A binder at this site has to cover a patch of small and nonpolar residues on a helical surface while accommodating the long, positively charged side chains beside it. The target is a HeH/LEM domain-containing protein from Alcaligenaceae, possibly a single domain of it, and the binder is an antibody Fv. All structures here are generated by a model, and all effects on binding are predicted from them rather than measured.

Target sequence: MKILYTTKHQDIPAGLSVRNPQYFEKPEQGVKAVYVDGDYPNIVQAYQGLGVDVEVVTIGDAEQAPVDPTDMGLPALRKHLKALGIEFDPKATKDELLALLPPKE

Starting heavy and light chains: VH: QVQLVQSGAEVKKPGSSVKVSCKASGYTFTDADIHWVRQAPGQGLEWMGEIQPSGGATDYNQRFKGRVTITADESTSTAYMELSSLRSEDTAVYYCARSIYDLFGAFDIWGQGTLVTVSS VL: DIVMTQTPLSLSVTPGQPASISCRSSQSLQLFNYFTGLHWYLQKPGQSPQLLIYEVSNRFSGVPDRFSGSGSGTDFTLKISRVEAEDVGVYYCMQGLIHPFTFGQGTKLEIK

Modelled complex:
């Protein structure tokens, strides 16, 4: 498996499994190569420490939705929480789901 | 088999209300959200709102300004949409549809539609 | 509200020929790499809408492989590689990112 860590949605090369680097906790198993789009030295160090090839890359910019989580429909909000690694009750209301989000920066 | 079966066609006078039912079968009712969509004759589709059946939480298209009320009865696996203060412009086919997490909120199952005719 | 604009609003296609339908949104439908809130439905004459493509490019179960979706950001396309008689009806794109969810105006496909 080859992993690309990027916050970008588009121009993703074929044959890569995509992860959001902002939610990185630990290296995954069975990884042959890692590509890191941006400055994430924690990810680079973690995989290099396991002897995995790591390359820092720049993926072409994708247009991102300018969406406040309070405006998201339930499908988008659930996927957003999943991407953040936050567990939630599948039957939770929108207000309950919003309360699980970290404070804005 | 998964299906949504709606109540039959209705003829209403302006100023009255209509309540359309949508009975779910073939899946666990509380595992999916229910949406209501209408279609005026010869026109496109318009989203009216949604309900999470487990607890009855709703969100509405503000275009209807409180005229729409969506409810669910877990014991009968049935969702309801009530539209009040009916106008001739509310003449449409009303659909219920479900969405599930694995399809990214797409509406994979639709009811057969309920024609509501508003005429004086 | 996000405005969804379909082009063309109608097309007439000789059986076996390709068809292409464009859908444009007034703002991006993408959340990073994990959600793009764009779906396609077909409403055959006299029927309820049915799901064709979810999240830009994923064919729903039972949808023939002559249907394909593509696009990103604000620009999306549904393609039919070889139109068949059963493909007649009105095609709708929908954004499912923010409330209220909104549909394109529809594209009526007819056989020539």
């Amino acid at each position: 498996m080859k992993i690309l860590y990027t916050t970008k949605h588009q121009d993703i090369p074929a044959g890569l499994s995509v992860r959001n680097p902002q939610y990185f906790e630990k290296p995954e198993q069975g990884v042959k190569a890692v590509y890191v789009d941006g400055d994430y030295p924690n990810i680079v160090q973690a995989y290099q420490g396991l002897g995995v090839d790591v390359e820092v890359v720049t993926i072409g910019d994708a247009e991102q939705a300018p969406v406040d989580p309070t405006d998201m429909g339930l499908p988008a909000l659930r996927k957003h929480l999943k991407a953040l690694g936050i567990e939630f009750d599948p039957k939770a209301t929108k207000d309950e789901l919003l309360a699980l989000l970290p404070p804005k920066e | 088999q998964v299906q949504l079966v709606q109540s039959g066609a209705e003829v209403k006078k302006p100023g009255s209300s209509v309540k359309v039912s949508c009975k779910a079968s073939g899946y666990t009712f509380t595992d999916a959200d229910i949406h209501w969509v209408r279609q005026a004759p010869g026109q496109g589709l318009e989203w009216m709102g949604e309900i999470q059946p487990s607890g009855g939480a709703t969100d509405y298209n503000q275009r209807f300004k409180g005229r729409v009320t969506i409810t669910a009865d877990e014991s009968t696996s049935t969702a309801y949409m009530e539209l009040s203060s009916l106008r001739s412009e509310d003449t449409a086919v009303y659909y219920c549809a479900r969405s599930i997490y694995d399809l990214f909120g797409a509406f994979d199952i639709w009811g057969q539609g309920t024609l509501v005719t508003v005429s004086s | 509200d996000i405005v969804m604009t379909q082009t063309p609003l109608s097309l007439s296609v000789t059986p076996g020929q390709p068809a292409s339908i464009s859908c444009r949104s007034s703002q991006s439908l993408q959340l990073f790499n994990y959600f793009t809130g764009l779906h396609w439905y077909l409403q055959k004459p006299g029927q309820s809408p049915q799901l064709l493509i979810y999240e830009v490019s994923n064919r729903f179960s039972g949808v023939p492989d002559r249907f394909s979706g593509s696009g990103s950001g604000t620009d999306f396309t549904l393609k039919i590689s070889r139109v068949e008689a059963e493909d007649v009806g009105v095609y709708y794109c929908m954004q499912g990112l923010i409330h209220p969810f909104t549909f394109g105006q529809g594209t009526k496909l007819e056989i020539k």

Numbering runs sequentially along each chain, without an antibody scheme. At the start, heavy Asp33 forms a salt bridge with target Arg78, while heavy Tyr101 and Phe104 lie against target Lys79. The first light-chain binding loop covers the target helix from Pro75 to Ala83, and the third pairs backbone to backbone with target Asp71 and Gly73. Each trial makes one substitution in the baseline, the best design so far.

Trial 1 puts threonine in place of light Leu31, which rests against target Met72 and Ala76. Predicted binding is weaker, so leucine stays. The variant cannot be placed reliably, but a shorter, more polar side chain plausibly covers this nonpolar patch less well.

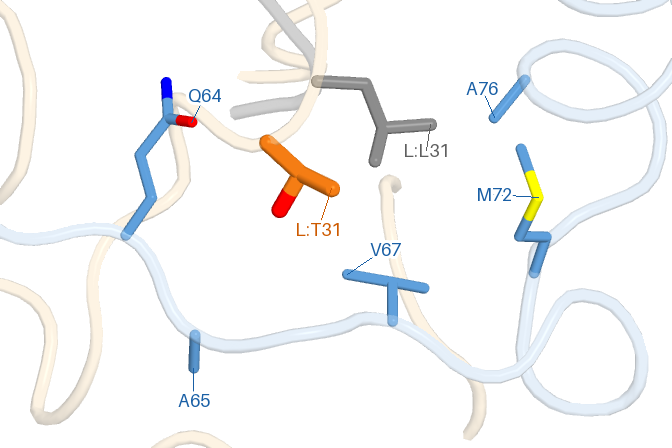
Threonine (orange) in place of light Leu31 (gray), with target residues in blue, including Val67, Met72 and Ala76. The close-ups each come from a single predicted structure, whose polar contacts are dashed; the text counts only contacts that most of the models share.

Trial 2 tests arginine in place of light Tyr34, which lies across target Lys79, His80 and Ala83 and hydrogen-bonds to His80. The modelled interaction gets much weaker, and tyrosine is kept. No dependable pose emerges, though a positive charge so near target Lys79 may be repelled.

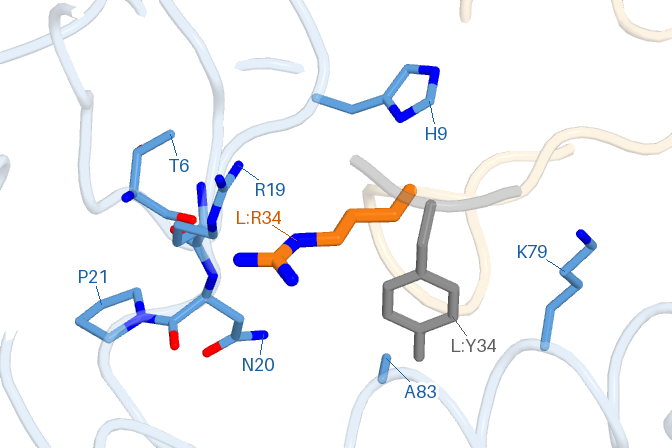
Arginine in place of light Tyr34, overlaid on the earlier pose, with target residues including Arg19, Lys79 and Ala83.

In trial 3, serine goes in place of heavy Gly55, which has no consistent target contact. The variant outperforms the baseline in silico and replaces it. Serine only grazes target Thr93, which explains little; it may instead steady the second heavy-chain binding loop.

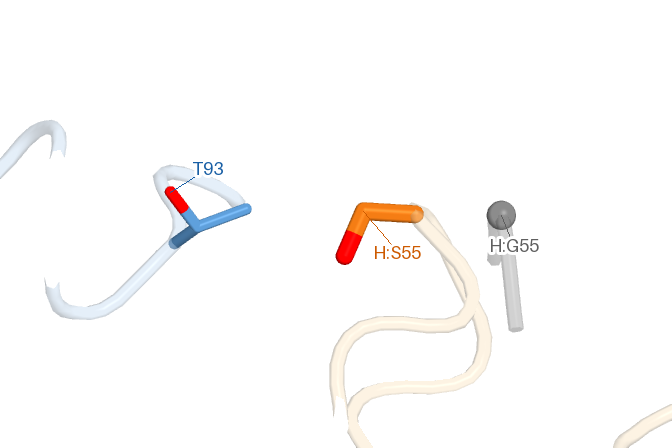
Serine in place of heavy Gly55, beside target Thr93.

Trial 4 places threonine at the position of light Phe32, which in this baseline leans on target Gln64 and hydrogen-bonds to it through its own backbone. The predicted effect is negative, and the substitution is dropped. Threonine holds no lasting contact, perhaps because branching close to the backbone disfavors the conformation that makes the bond.

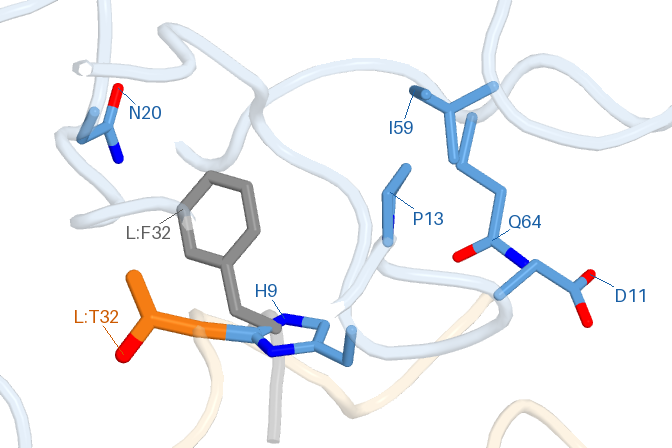
Threonine in place of light Phe32, with target residues including Pro13, Ile59 and Gln64.

Trial 5 has leucine in place of light Ser28, which touches target Glu63 and hydrogen-bonds to its backbone. This is predicted to weaken binding greatly, so serine remains. The new pose is uncertain, but leucine has no hydroxyl to offer and may be too bulky for so close a polar contact.

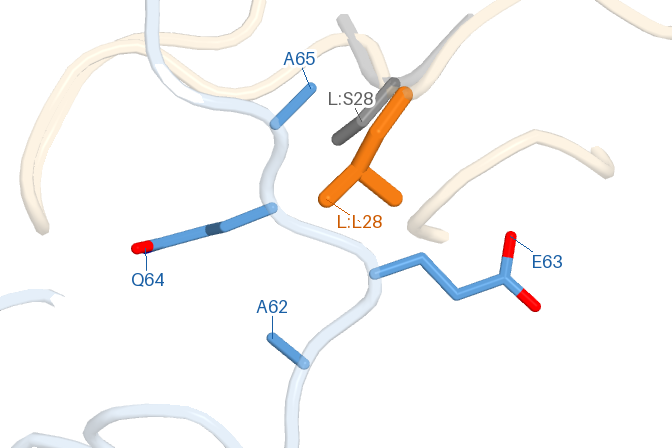
Leucine in place of light Ser28, overlaid on the earlier pose, with target Ala62 through Ala65.

Trial 6 puts histidine in place of light Phe32, the partner of target Gln64. Predicted binding is essentially unchanged, and the baseline stands. Histidine loses the packing but keeps the backbone hydrogen bond, suggesting that the bond matters more than the phenyl ring.

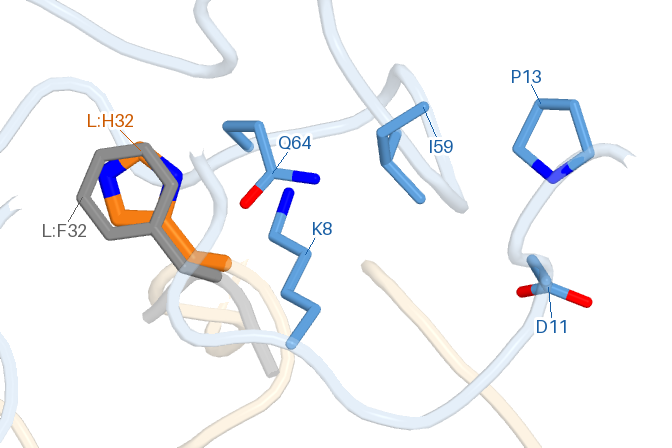
Histidine in place of light Phe32, with target residues including Pro13, Ile59 and Gln64.

Trial 7 tests histidine in place of light Leu97, whose backbone hydrogen-bonds to that of target Gly73. The variant underperforms by a wide margin in silico and is set aside. Without a trustworthy pose the cause is unclear, though a polar ring near target Val67 might disturb the backbone pairing.

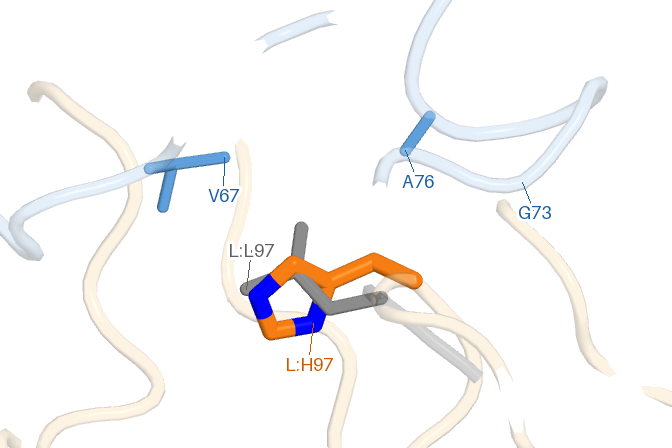
Histidine in place of light Leu97, with target Val67, Gly73 and Ala76.

In trial 8, glycine in place of light Phe32 removes the side chain beside target Gln64. The modelled interaction gets stronger, and glycine joins the baseline. The backbone hydrogen bond survives, as it does with histidine but not threonine. Glycine's flexibility may let the loop make that bond with less strain.

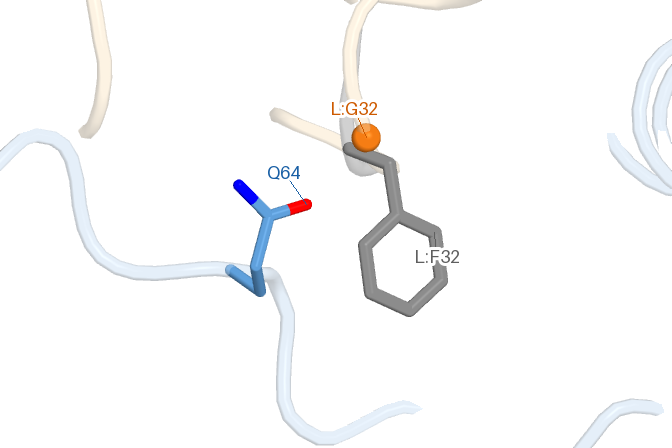
Glycine in place of light Phe32, with target Gln64 and the earlier binder overlaid on the new pose.

Trial 9 puts valine in place of light Gly96, which makes no regular contact with the target. The predicted effect is positive, so valine is carried forward. It brushes target Gly73, Pro75 and Ala76, and may fill a small gap or stiffen the loop, although such faint contacts settle neither explanation.

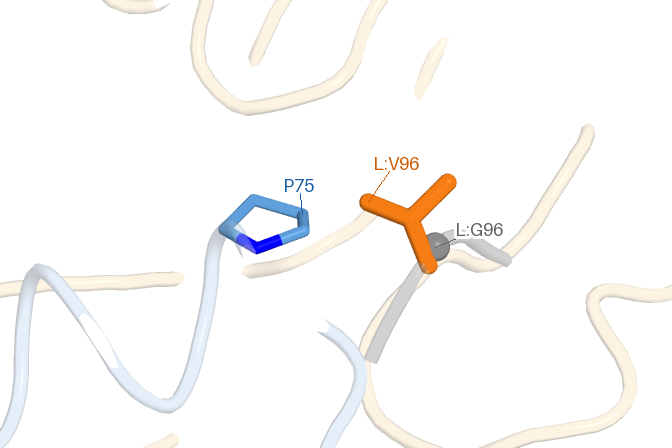
Valine in place of light Gly96, with target Pro75 and the earlier binder overlaid on the new pose.

Trial 10 has tyrosine in place of light Asn33, a residue with no stable target partner. The predicted effect is roughly neutral, and asparagine stays. Tyrosine reaches target Pro13, Leu16, Tyr35 and Ile59, outside the main site, but this extra packing apparently brings no net benefit.

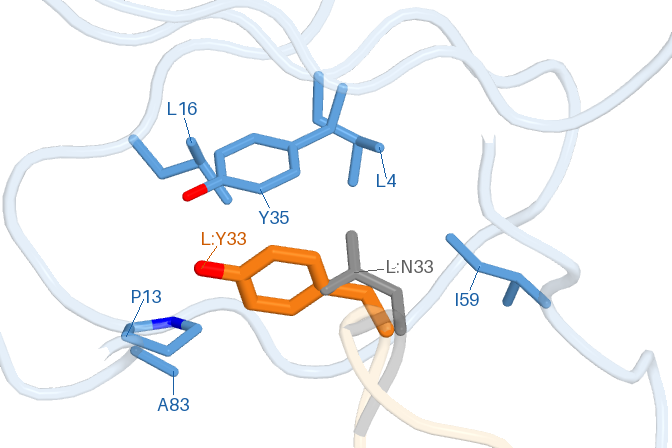
Tyrosine in place of light Asn33, with the earlier binder overlaid on the new pose near target Pro13, Leu16, Tyr35 and Ile59.

Trial 11 tests glycine in place of light Tyr34, removing the ring that covers target Lys79, His80 and Ala83. Predicted binding is weaker, and the baseline holds. Glycine has no persistent contact, while neighboring light Asn33 now meets target Lys79 and Ala83 and hydrogen-bonds to the Lys79 backbone. That seems to compensate only in part.

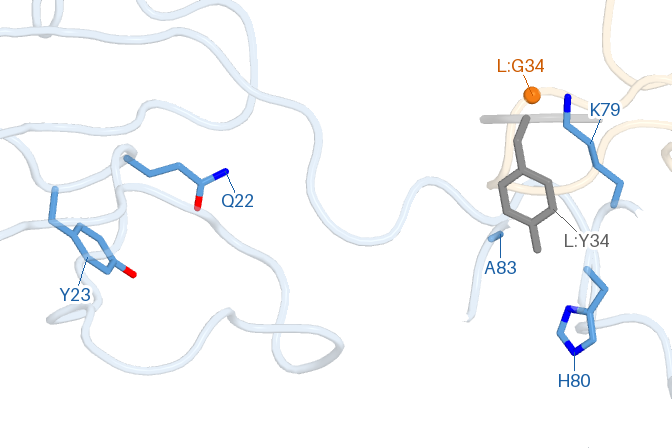
Glycine in place of light Tyr34, with target residues including Lys79, His80 and Ala83.

Trial 12 puts glycine in place of light Phe35, which sits against target Pro75, Ala76 and Lys79. The modelled interaction gets weaker, so phenylalanine is retained. Glycine scarcely reaches Lys79. Heavy Tyr101 gains target Pro90, and heavy Phe104 gains target Pro75 and Ala76, but light Leu31 loses target Met72, light Phe101 loses target Gly73, and light His99 loses its backbone bond to target Asp71. The ring therefore appears to help seat the light chain.

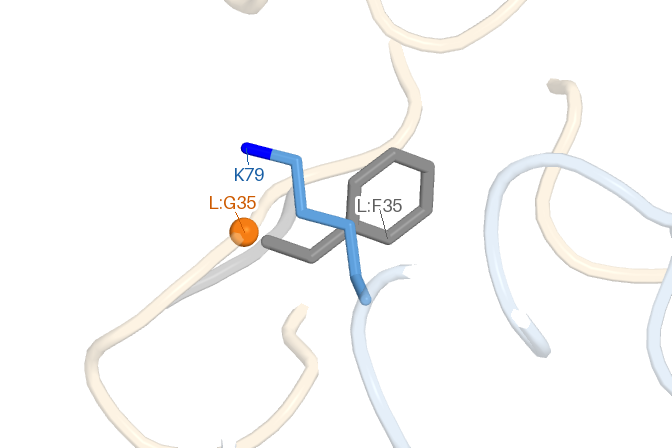
Glycine in place of light Phe35, with target Lys79 and the earlier binder overlaid on the new pose.

In trial 13, leucine goes in place of light Ile98, which rests on target Asp71. The two designs perform about equally in silico, and isoleucine stays. Leucine keeps the contact, as its similar size would suggest, and light His99 adds a hydrogen bond to target Lys94 without evident advantage.

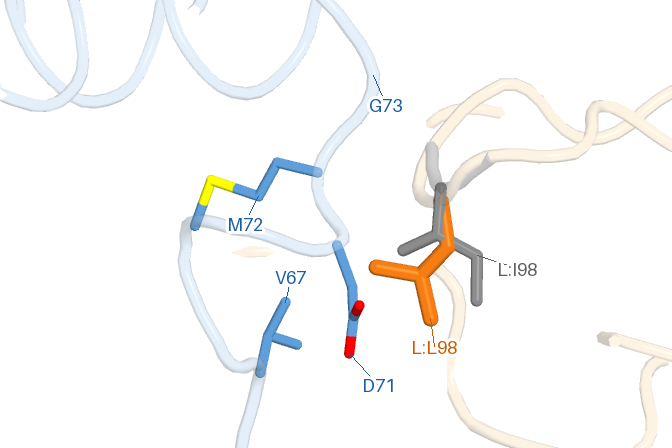
Leucine in place of light Ile98, with target Val67, Asp71, Met72 and Gly73.

Trial 14 tests aspartate in place of light Asn33, which has no firm target contact in the baseline. Predicted binding hardly changes, and the substitution is not kept. The pose shifts, yet aspartate also finds no partner, which may be why its charge matters little.

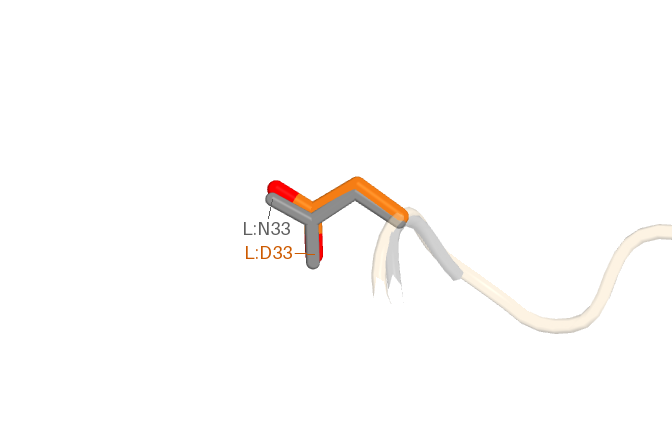
Aspartate in place of light Asn33, with the earlier binder overlaid on the new pose and no target residue near enough to draw.

Trial 15 has asparagine in place of light Tyr34, which spans target Lys79, His80 and Ala83 and hydrogen-bonds to His80. The modelled interaction is about as strong as before, so tyrosine remains. Asparagine hydrogen-bonds through its backbone to target Lys79, and light Ser72 now touches target Lys8. A neutral polar residue may thus support an alternative arrangement that glycine and arginine cannot match.

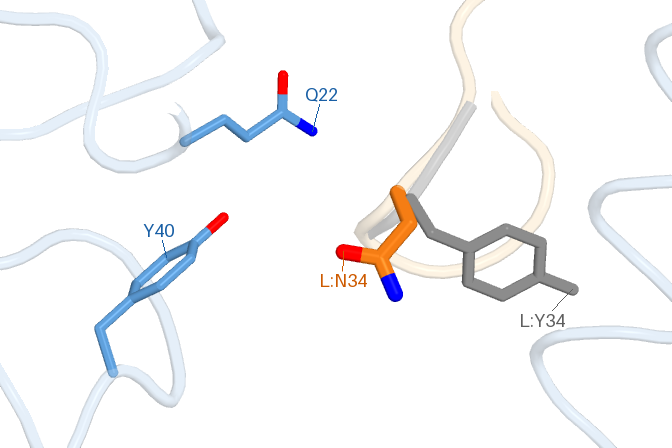
Asparagine in place of light Tyr34, with target Gln22 and Tyr40 and the earlier binder overlaid on the new pose.

Trial 16 puts tyrosine in place of light Leu31, which now contacts target Met72, Ala76 and His80. The substitution is predicted to weaken binding and is left out. Tyrosine keeps Met72 and His80 but trades Ala76 for Val67 on the target. Together with the threonine result, this suggests that a medium-sized aliphatic side chain fits better.

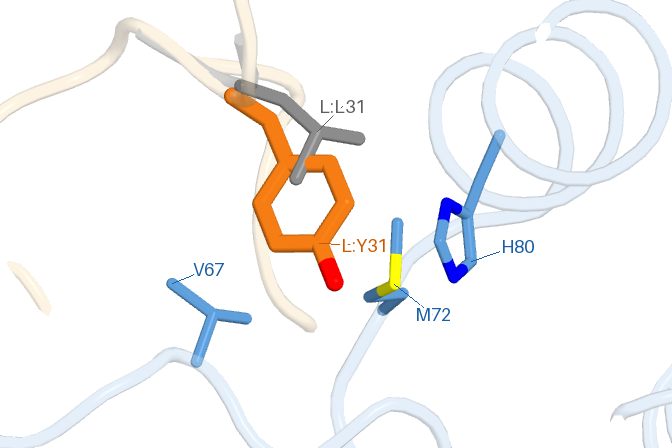
Tyrosine in place of light Leu31, with target Val67, Met72 and His80 and the earlier binder overlaid on the new pose.

The best design of the series carries serine in place of heavy Gly55, glycine in place of light Phe32 and valine in place of light Gly96. Its predicted binding is much stronger than that of the starting design, with moderate confidence in the modelled interface.

Final heavy and light chains: VH: QVQLVQSGAEVKKPGSSVKVSCKASGYTFTDADIHWVRQAPGQGLEWMGEIQPSSGATDYNQRFKGRVTITADESTSTAYMELSSLRSEDTAVYYCARSIYDLFGAFDIWGQGTLVTVSS VL: DIVMTQTPLSLSVTPGQPASISCRSSQSLQLGNYFTGLHWYLQKPGQSPQLLIYEVSNRFSGVPDRFSGSGSGTDFTLKISRVEAEDVGVYYCMQVLIHPFTFGQGTKLEIK

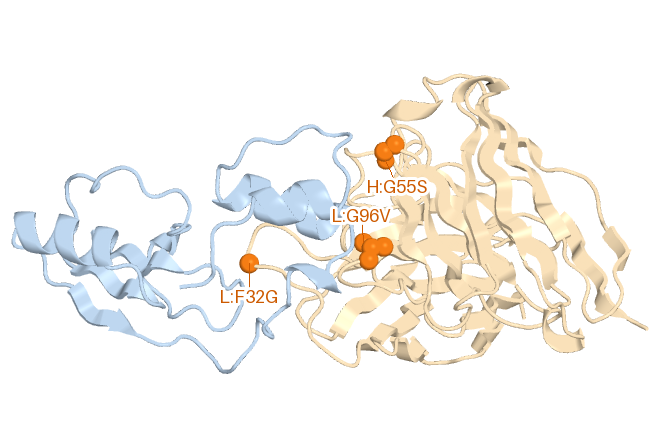
The whole final complex, with the target pale blue, the binder pale orange and the side chains that differ from the start as orange spheres.

The predictions favor a binder that meets this target's charges with acids and covers its helix with nonpolar side chains. Heavy Asp31, Asp33 and Asp59 form salt bridges with target Lys91, Arg78 and Lys94, respectively, while heavy Tyr101 lies against target Arg78 and Phe88, and heavy Phe104 against target Lys79. No trial varies these positions, so their importance is inferred from the structure alone.

On the light chain, the predictions favor leucine at 31, an aromatic ring at 35, tyrosine or asparagine at 34, and a small hydrogen-bonding residue at 28. They also favor keeping the backbone bonds from light Leu97 and His99 to target Gly73 and Asp71, with either isoleucine or leucine between them. Glycine at light 32, valine at light 96 and serine at heavy 55 probably help through loop shape or local fit, whereas light 33 tolerates both replacements tried. The light-chain changes to avoid, by these predictions, are arginine at 34, histidine at 97 and leucine at 28 above all, followed by glycine at 34 or 35, threonine at 31 or 32, and tyrosine at 31.